Engineering a nanobody against a DUF493 protein

The target was a DUF493 domain-containing protein from Flavobacteriales.

Target sequence: MDKKGNDFYNKLKESLLETTVFPTDYMYKFIIPNNLEQKQQLNHIFNFEGAVIKTNPSKSGKFISFTILQKEKSADAIIEKYQLVSKIKNVISL

Starting nanobody, numbered sequentially along the chain: QVQLQESGGGLVQAGGSLRVSCAASGRTYVNEAPAWFRQAPGKEREFLAAMTRLGGAFYGDSVRGRFTISRDYAKNSVDLQLDGLRPEDTAVYYCAAILIGESGDTETLQFYWGQGTQVTVSS

Predicted starting complex, target first:
Amino acid sequence: MDKKGNDFYNKLKESLLETTVFPTDYMYKFIIPNNLEQKQQLNHIFNFEGAVIKTNPSKSGKFISFTILQKEKSADAIIEKYQLVSKIKNVISL
Amino acid sequence: QVQLQESGGGLVQAGGSLRVSCAASGRTYVNEAPAWFRQAPGKEREFLAAMTRLGGAFYGDSVRGRFTISRDYAKNSVDLQLDGLRPEDTAVYYCAAILIGESGDTETLQFYWGQGTQVTVSS
């Protein structure tokens, strides 16, 4: 078991199952390199059914944060989103 | 403004272990993710690990399974435990604070960096 690589997902799922009534509005925060391809990948993963996506570049312009508010129907749906995002090169999931 | 100071770097033989620590001073309220990066000569700065706002840890692919980020409450520091060290882990290790904002307003993404601590792994 890759405990260090999966610790984020396991801890998040436990917290969600203990504290959250679904459906809920969930806030994602990601940091990626500030390039068109990776921005498009991130936008593609999130549907537009009520999602609010805001971006803030770093001072250098090399990185960009995404803050995404989306209604989620289950803890598993949230975990799936993190897993899809993890395929994006050099993503940091906070 | 937060200021970060790394410590614990040094020379270690391959296969060894080392713990680097990051002390923060200045403001005590910080909406930030503590993180560790490193930079080897001639390479770009590489993400290693961050403590997330949700209480977990997120690791870069190159160090998964070997490095552990944690908070040391006795020292009031954020530490990176480096296990199974190899000569290619030789680098300056940088503590960072990544400001991530509360609400996703128009805040600019900001990184605060420490001065760095040298880790050298001999063969």

Nothing was measured in the laboratory; all structures and effects on binding are a model's predictions.

The first variant was F58N+E102Y. Nanobody Phe58, in CDR2, lay against target Val91, Ile92 and Ser93, while Glu102, in CDR3, grazed target Met27 and Lys29. Predicted binding was stronger, and both mutations entered the parent sequence. Neither new side chain made much contact, but framework Phe47 gained a backbone hydrogen bond to target Asn90. Removing the ring at 58 may have let this target loop settle closer.

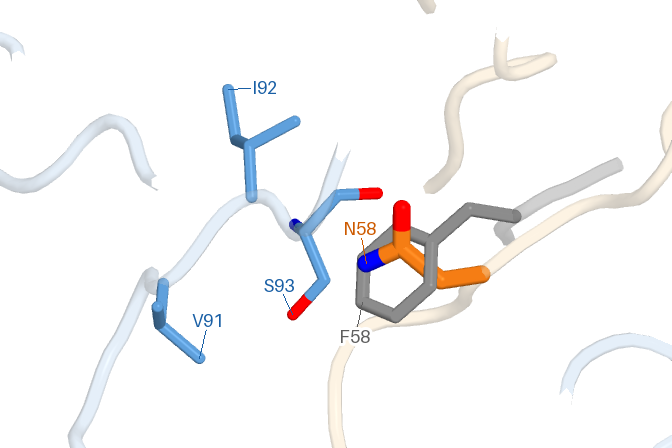
F58N beside target Val91, Ile92 and Ser93, with the old side chain gray, the new one orange and target residues blue. The close-ups each come from a single predicted structure, whose polar contacts are dashed; the discussion ignores those that don't recur across predictions.

T52Y+L54F+G55Y altered CDR2, where Thr52 met target Leu94, Leu54 met target Phe8 and Leu94, and the Gly55 backbone hydrogen-bonded to target Lys11. The variant ranked far worse and could not be placed reliably on the target. Three aromatic rings so close together may have overcrowded the loop.

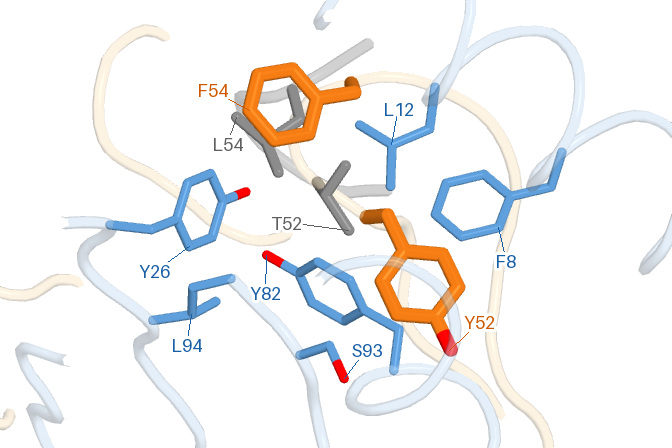
T52Y+L54F near target Phe8, Leu12 and Leu94.

Y59W+Y102F+L109Y replaced Tyr59 and Tyr102, which brushed target Lys4 and Lys29 respectively, and CDR3 Leu109, which nestled against target Ser58, Ile64 and Ser65 and paired its backbone with target Lys59. The predicted effect was strongly negative. No dependable complex emerged, leaving the cause unresolved.

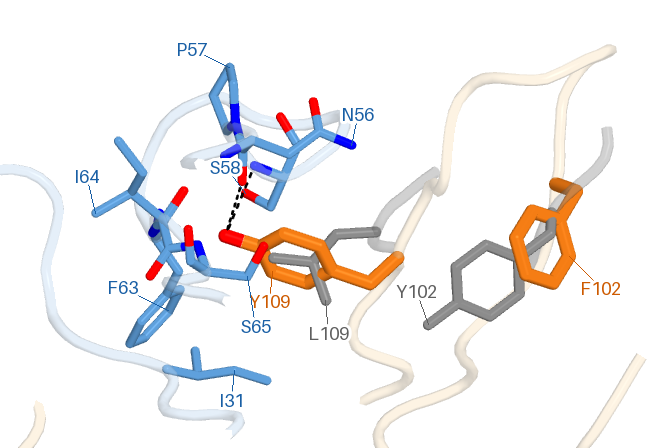
L109Y+Y102F with target Ile31, Ser58, Ile64 and Ser65.

L54R+Y102G+L109I changed Tyr102 along with the leucines facing target Phe8 and Ser58. Predicted binding was essentially unchanged, and the parent sequence was retained. Arg54 kept the leucine's contacts and added hydrogen bonds to target Tyr26 and the Leu94 backbone. Ile109 preserved the backbone pairing but lost target Ile64, and nanobody Glu107 released target Asn56. Gains and losses perhaps cancelled.

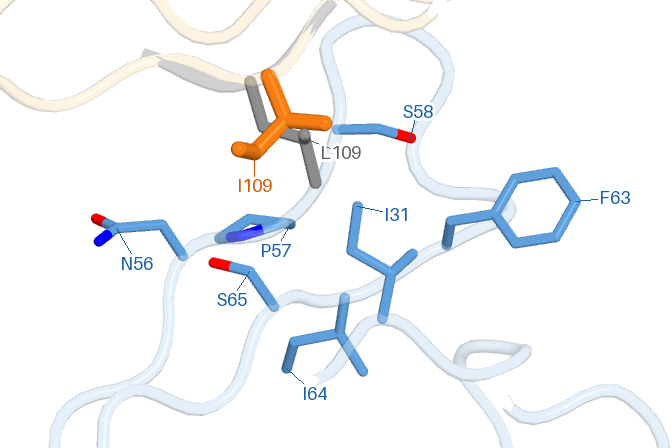
L109I beside target Ser58, Ile64 and Ser65.

N58Q+Y102Q+L109Y combined mutations at the lightly engaged Asn58 and Tyr102 with another at the closely packed Leu109. It ranked about level with the parent sequence and was not adopted. The longer Gln58 reached target Phe8 and hydrogen-bonded to the Ser93 backbone, while Tyr109 lay against target Ile31, Ser65 and Leu94. A ring at 109 could therefore be accommodated, at least in this combination.

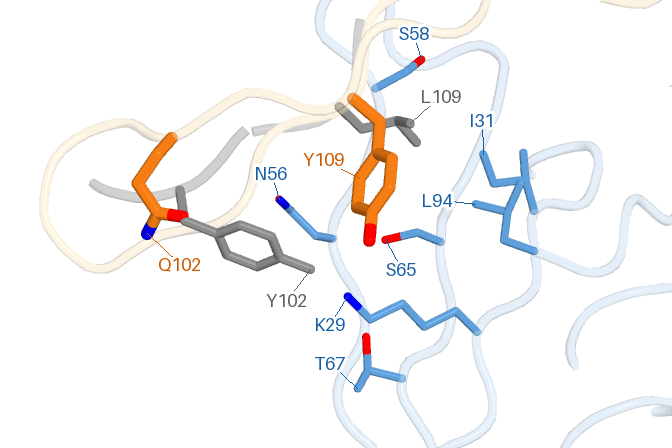
L109Y+Y102Q among target Lys29, Ile31, Ser65 and Leu94.

In L54F+N58L+L109K, the residues replaced had faced target Phe8, the Val91 to Ser93 loop and the Ile64 strand, respectively. Predicted binding was much weaker, with no trustworthy docking. Burying a charge at the leucine's site is one plausible cause, although Phe54 had also appeared in an earlier variant that could not be placed.

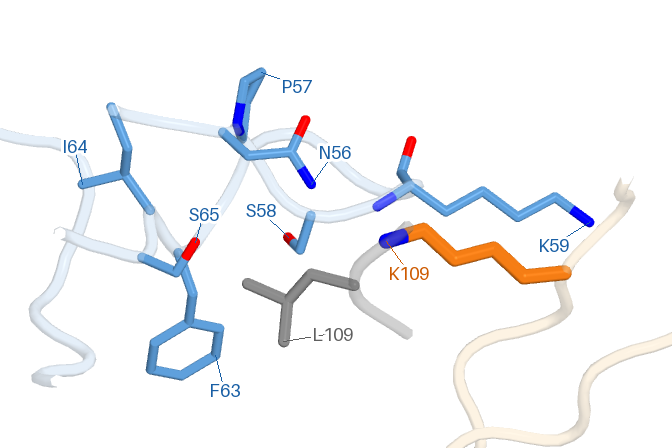
L109K, overlaid on the parent's pose, near target Ser58, Lys59 and Ile64.

Next came P34T+A57E+T106E. Pro34 in CDR1 and Thr106 in CDR3 had no persistent target contact, and Ala57 in CDR2 skimmed target Asp7 and Phe8. The predicted effect was positive, and all three were carried forward. Glu57 rested against target Lys4, a suitable neighbor for an acid. The nanobody also shifted, bringing its Glu32 onto target Leu94 and its Ala50 and Asn58 onto target Ile92. The benefit may have come from this reseating as a whole.

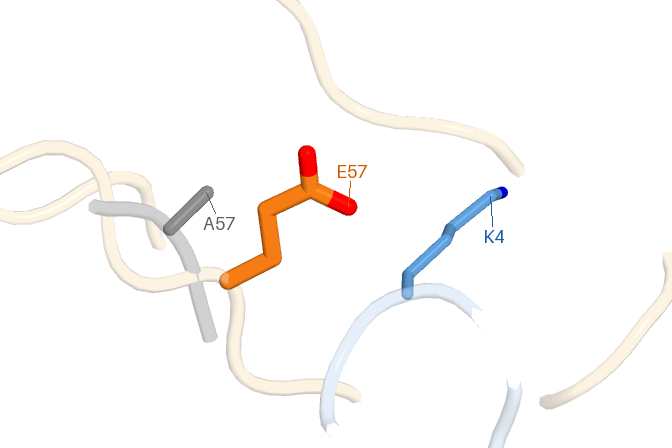
A57E next to target Lys4.

Y59W+L109I+F111L altered Tyr59, near target Lys4, and a hydrophobic pair in CDR3. Leu109 now touched target Ile31, Ser58 and Phe63 through Ser65, and Phe111 shared Ser58 and Phe63. This variant ranked far worse. Ile109 held only target Ile31 and Ser65, and Leu111 only Phe63. Since isoleucine had been tolerated earlier, thinning both contacts together, or adding Trp59, was the likelier problem.

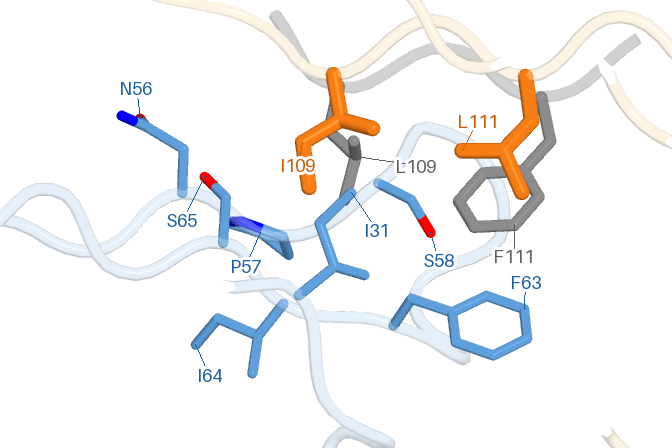
L109I+F111L against target Ile31, Ser58, Phe63 and Ser65.

G56L+Y102W+F111M again replaced Phe111, together with Gly56 and Tyr102, which lay at the fringes of target Phe8 and Lys29. Predicted binding weakened sharply. Leu56 gained packing with target Phe8 and Ser93, but Trp102 found no lasting partner and Met111 lost target Ser58. A flexible methionine may substitute poorly for a broad, rigid ring.

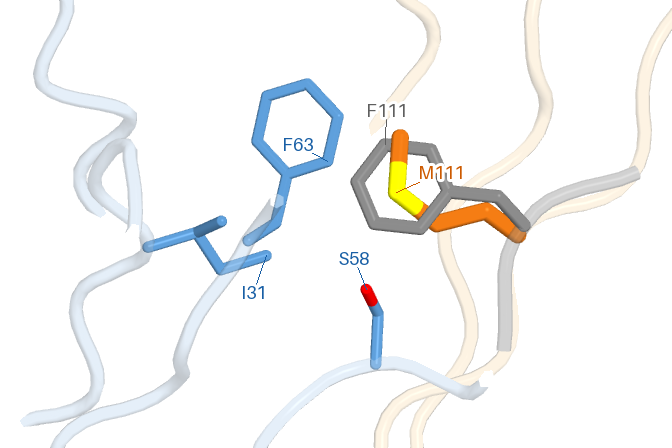
F111M with target Ile31, Ser58 and Phe63.

E57Q+I98W neutralized the acid beside target Lys4 and enlarged CDR3 Ile98, which lightly touched target Ile31 and Ile92. The predicted effect was large and negative, and the binding orientation became uncertain. Tryptophan may have been too bulky for the space, though the lost charge could also have mattered.

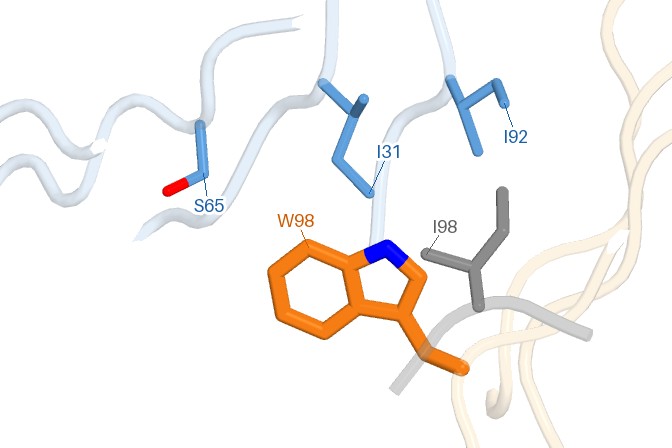
I98W, overlaid on the parent's pose, near target Ile31, Ser65 and Ile92.

N58V+L109G replaced Asn58, which now contacted target Ile92 and hydrogen-bonded to the Ser93 backbone, and the leucine spanning target Ile31 and Phe63. The variant ranked much worse and yielded no credible complex. Valine has no hydrogen-bonding side chain and glycine has nothing to pack, so both sites probably suffered.

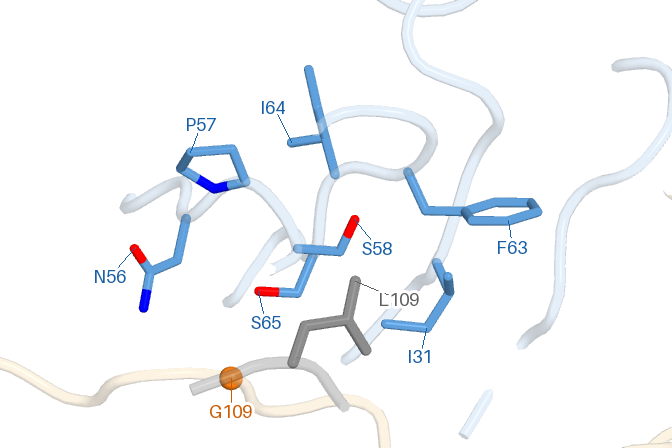
L109G beside target Ile31, Ser58, Phe63 and Ile64.

G56R+N58Y+E106T changed the same asparagine, the glycine near target Phe8 and the unengaged Glu106. Predicted binding was far weaker. Yet Arg56 reached target Phe8 and Tyr9, and Tyr58 covered target Val91 and Ile92 while keeping the Ser93 bond. Nanobody Phe47 and Thr52 lost target Asn90 and Leu94, respectively, hinting that the larger residues displaced their neighbors, but the contacts did not fully explain the drop.

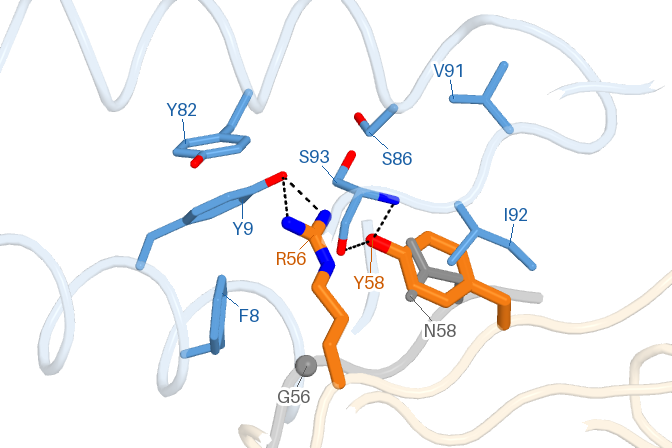
N58Y+G56R among target Phe8, Tyr9, Val91, Ile92 and Ser93.

G56S+Y59W+F111L revisited the positions facing target Phe8, Lys4 and Phe63. The predicted effect was negative. Ser56 made contact with target Phe8, but Trp59 had no stable partner and Leu111 again fell short of target Ser58. Leu109 was intact this time, which strengthened the suspicion against Y59W and F111L without separating them.

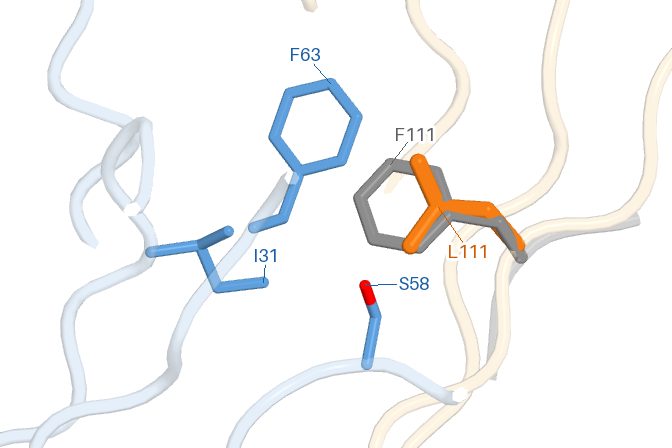
F111L near target Ile31, Ser58 and Phe63.

T52L+G56T+L99V mutated Thr52, against target Leu94, Gly56, at the edge of target Phe8, and CDR3 Leu99, which lacked a consistent target contact. It ranked better and became the parent sequence. Leu52 offered target Leu94 a fully nonpolar partner, and Thr56 settled against target Phe8. Nanobody Phe47 regained its bond to target Asn90, and Ile100 met target Lys29. Modest added bulk in CDR2 plausibly improved the fit, although Val99 may have helped indirectly.

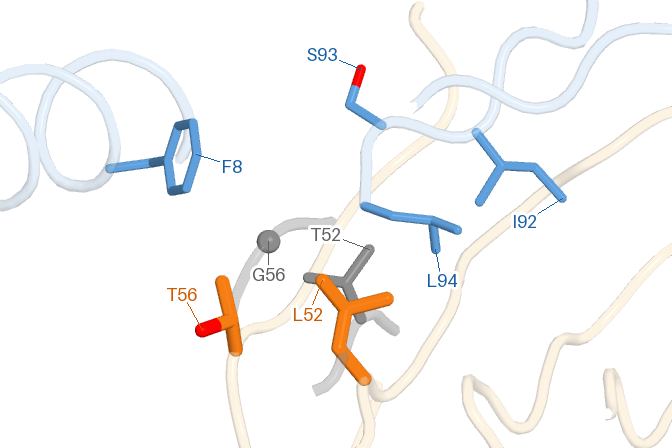
T52L+G56T with target Phe8, Ile92, Ser93 and Leu94.

T56L+Y102N+E107K replaced the new threonine, the peripheral Tyr102 and CDR3 Glu107, which formed a salt bridge with target Lys29 and hydrogen bonds with target Asn56 and Ser65. Predicted binding became much weaker. Leu56 still reached target Phe8, but Lys107 lost the glutamate's bonds and put a positive charge near target Lys29. Repulsion was a likely contributor.

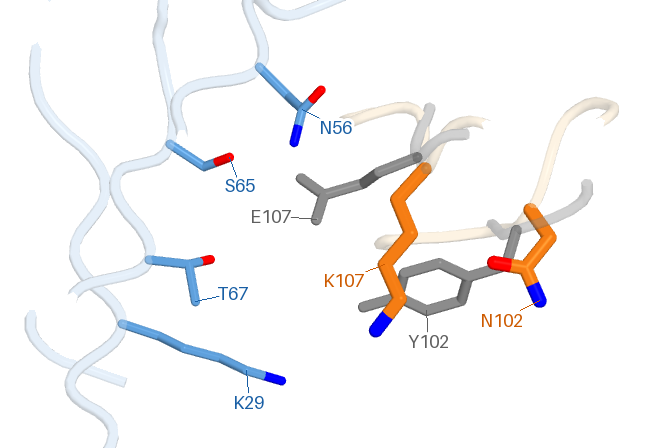
E107K+Y102N near target Lys29, Asn56 and Ser65.

I98L+D105T+L109N lay wholly within CDR3. Ile98 bordered target Ile31 and Ile92, the Asp105 backbone bonded to target Lys54, and Leu109 sat against target Ser58, Ile64 and Ser65. The variant ranked far worse, with no well-defined binding mode. A short polar residue probably could not replace the leucine's packing, in keeping with the lysine and glycine variants, though none of these mutations was tested alone.

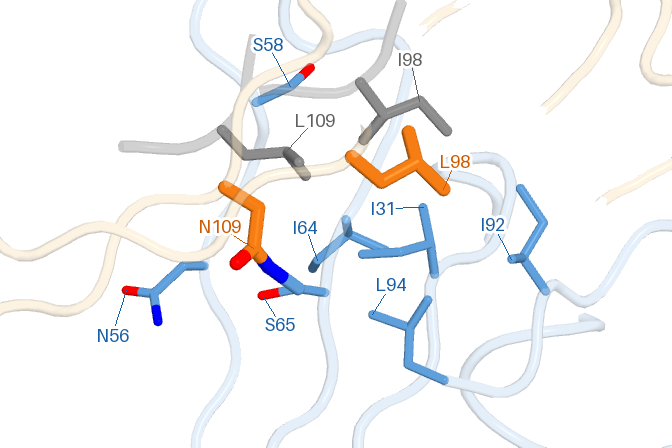
L109N+I98L among target Ile31, Ser58, Ile64 and Ile92.

T108S+L109Y+F111M changed Thr108, which grazed target Asn56, along with Leu109 and Phe111, the latter now against target Ile31 and Phe63. The predicted effect was strongly negative. Tyr109 touched target Ile31 and Ser65 but lacked the backbone pairing with Lys59, and Met111 retained only target Phe63. Tyrosine had once been tolerated alongside Phe111, so disturbing both residues may have been too much.

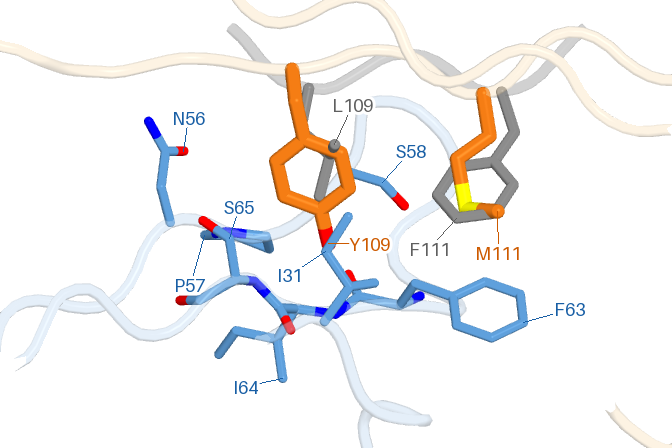
L109Y+F111M beside target Ile31, Ser58, Phe63 and Ser65.

The best design was thus P34T+T52L+G56T+A57E+F58N+L99V+E102Y+T106E. It ranked far better than the starting nanobody, and its interface was predicted with moderate confidence.

Final sequence: QVQLQESGGGLVQAGGSLRVSCAASGRTYVNEATAWFRQAPGKEREFLAAMLRLGTENYGDSVRGRFTISRDYAKNSVDLQLDGLRPEDTAVYYCAAIVIGYSGDEETLQFYWGQGTQVTVSS

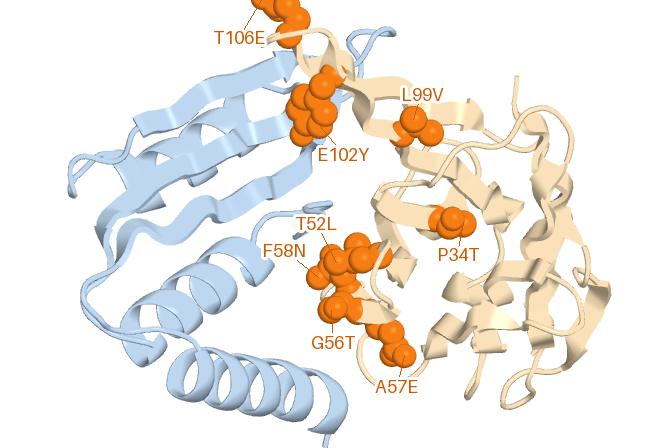
The final complex, with the target pale blue, the nanobody pale orange and side chains that differ from the start as orange spheres.

Against this target, the predictions favor a CDR3 with Leu109 against target Ser58, Ile64 and Ser65, aromatic Phe111 over target Ile31 and Phe63, and acidic Glu107 beside target Lys29. In CDR2 they favor moderate sizes: leucine at 52 for target Leu94, threonine at 56 for target Phe8, and an amide at 58 for the target Ser93 backbone. The framework contributes too, with Phe47 covering target Asn90 to Ile92, Arg64 pairing with target Asp2 and Thr68 bonding to target Lys4. Nanobody position 102 appears to matter little.

The predictions disfavor glycine, asparagine or lysine at nanobody position 109, loss of the ring at 111, a positive charge at 107, replacement of Ile98, hydrophobic residues at 58, and extra aromatic bulk in CDR2, including tryptophan at 59. Because every variant carried several mutations, these preferences are inferences, firmest where they recurred in different combinations.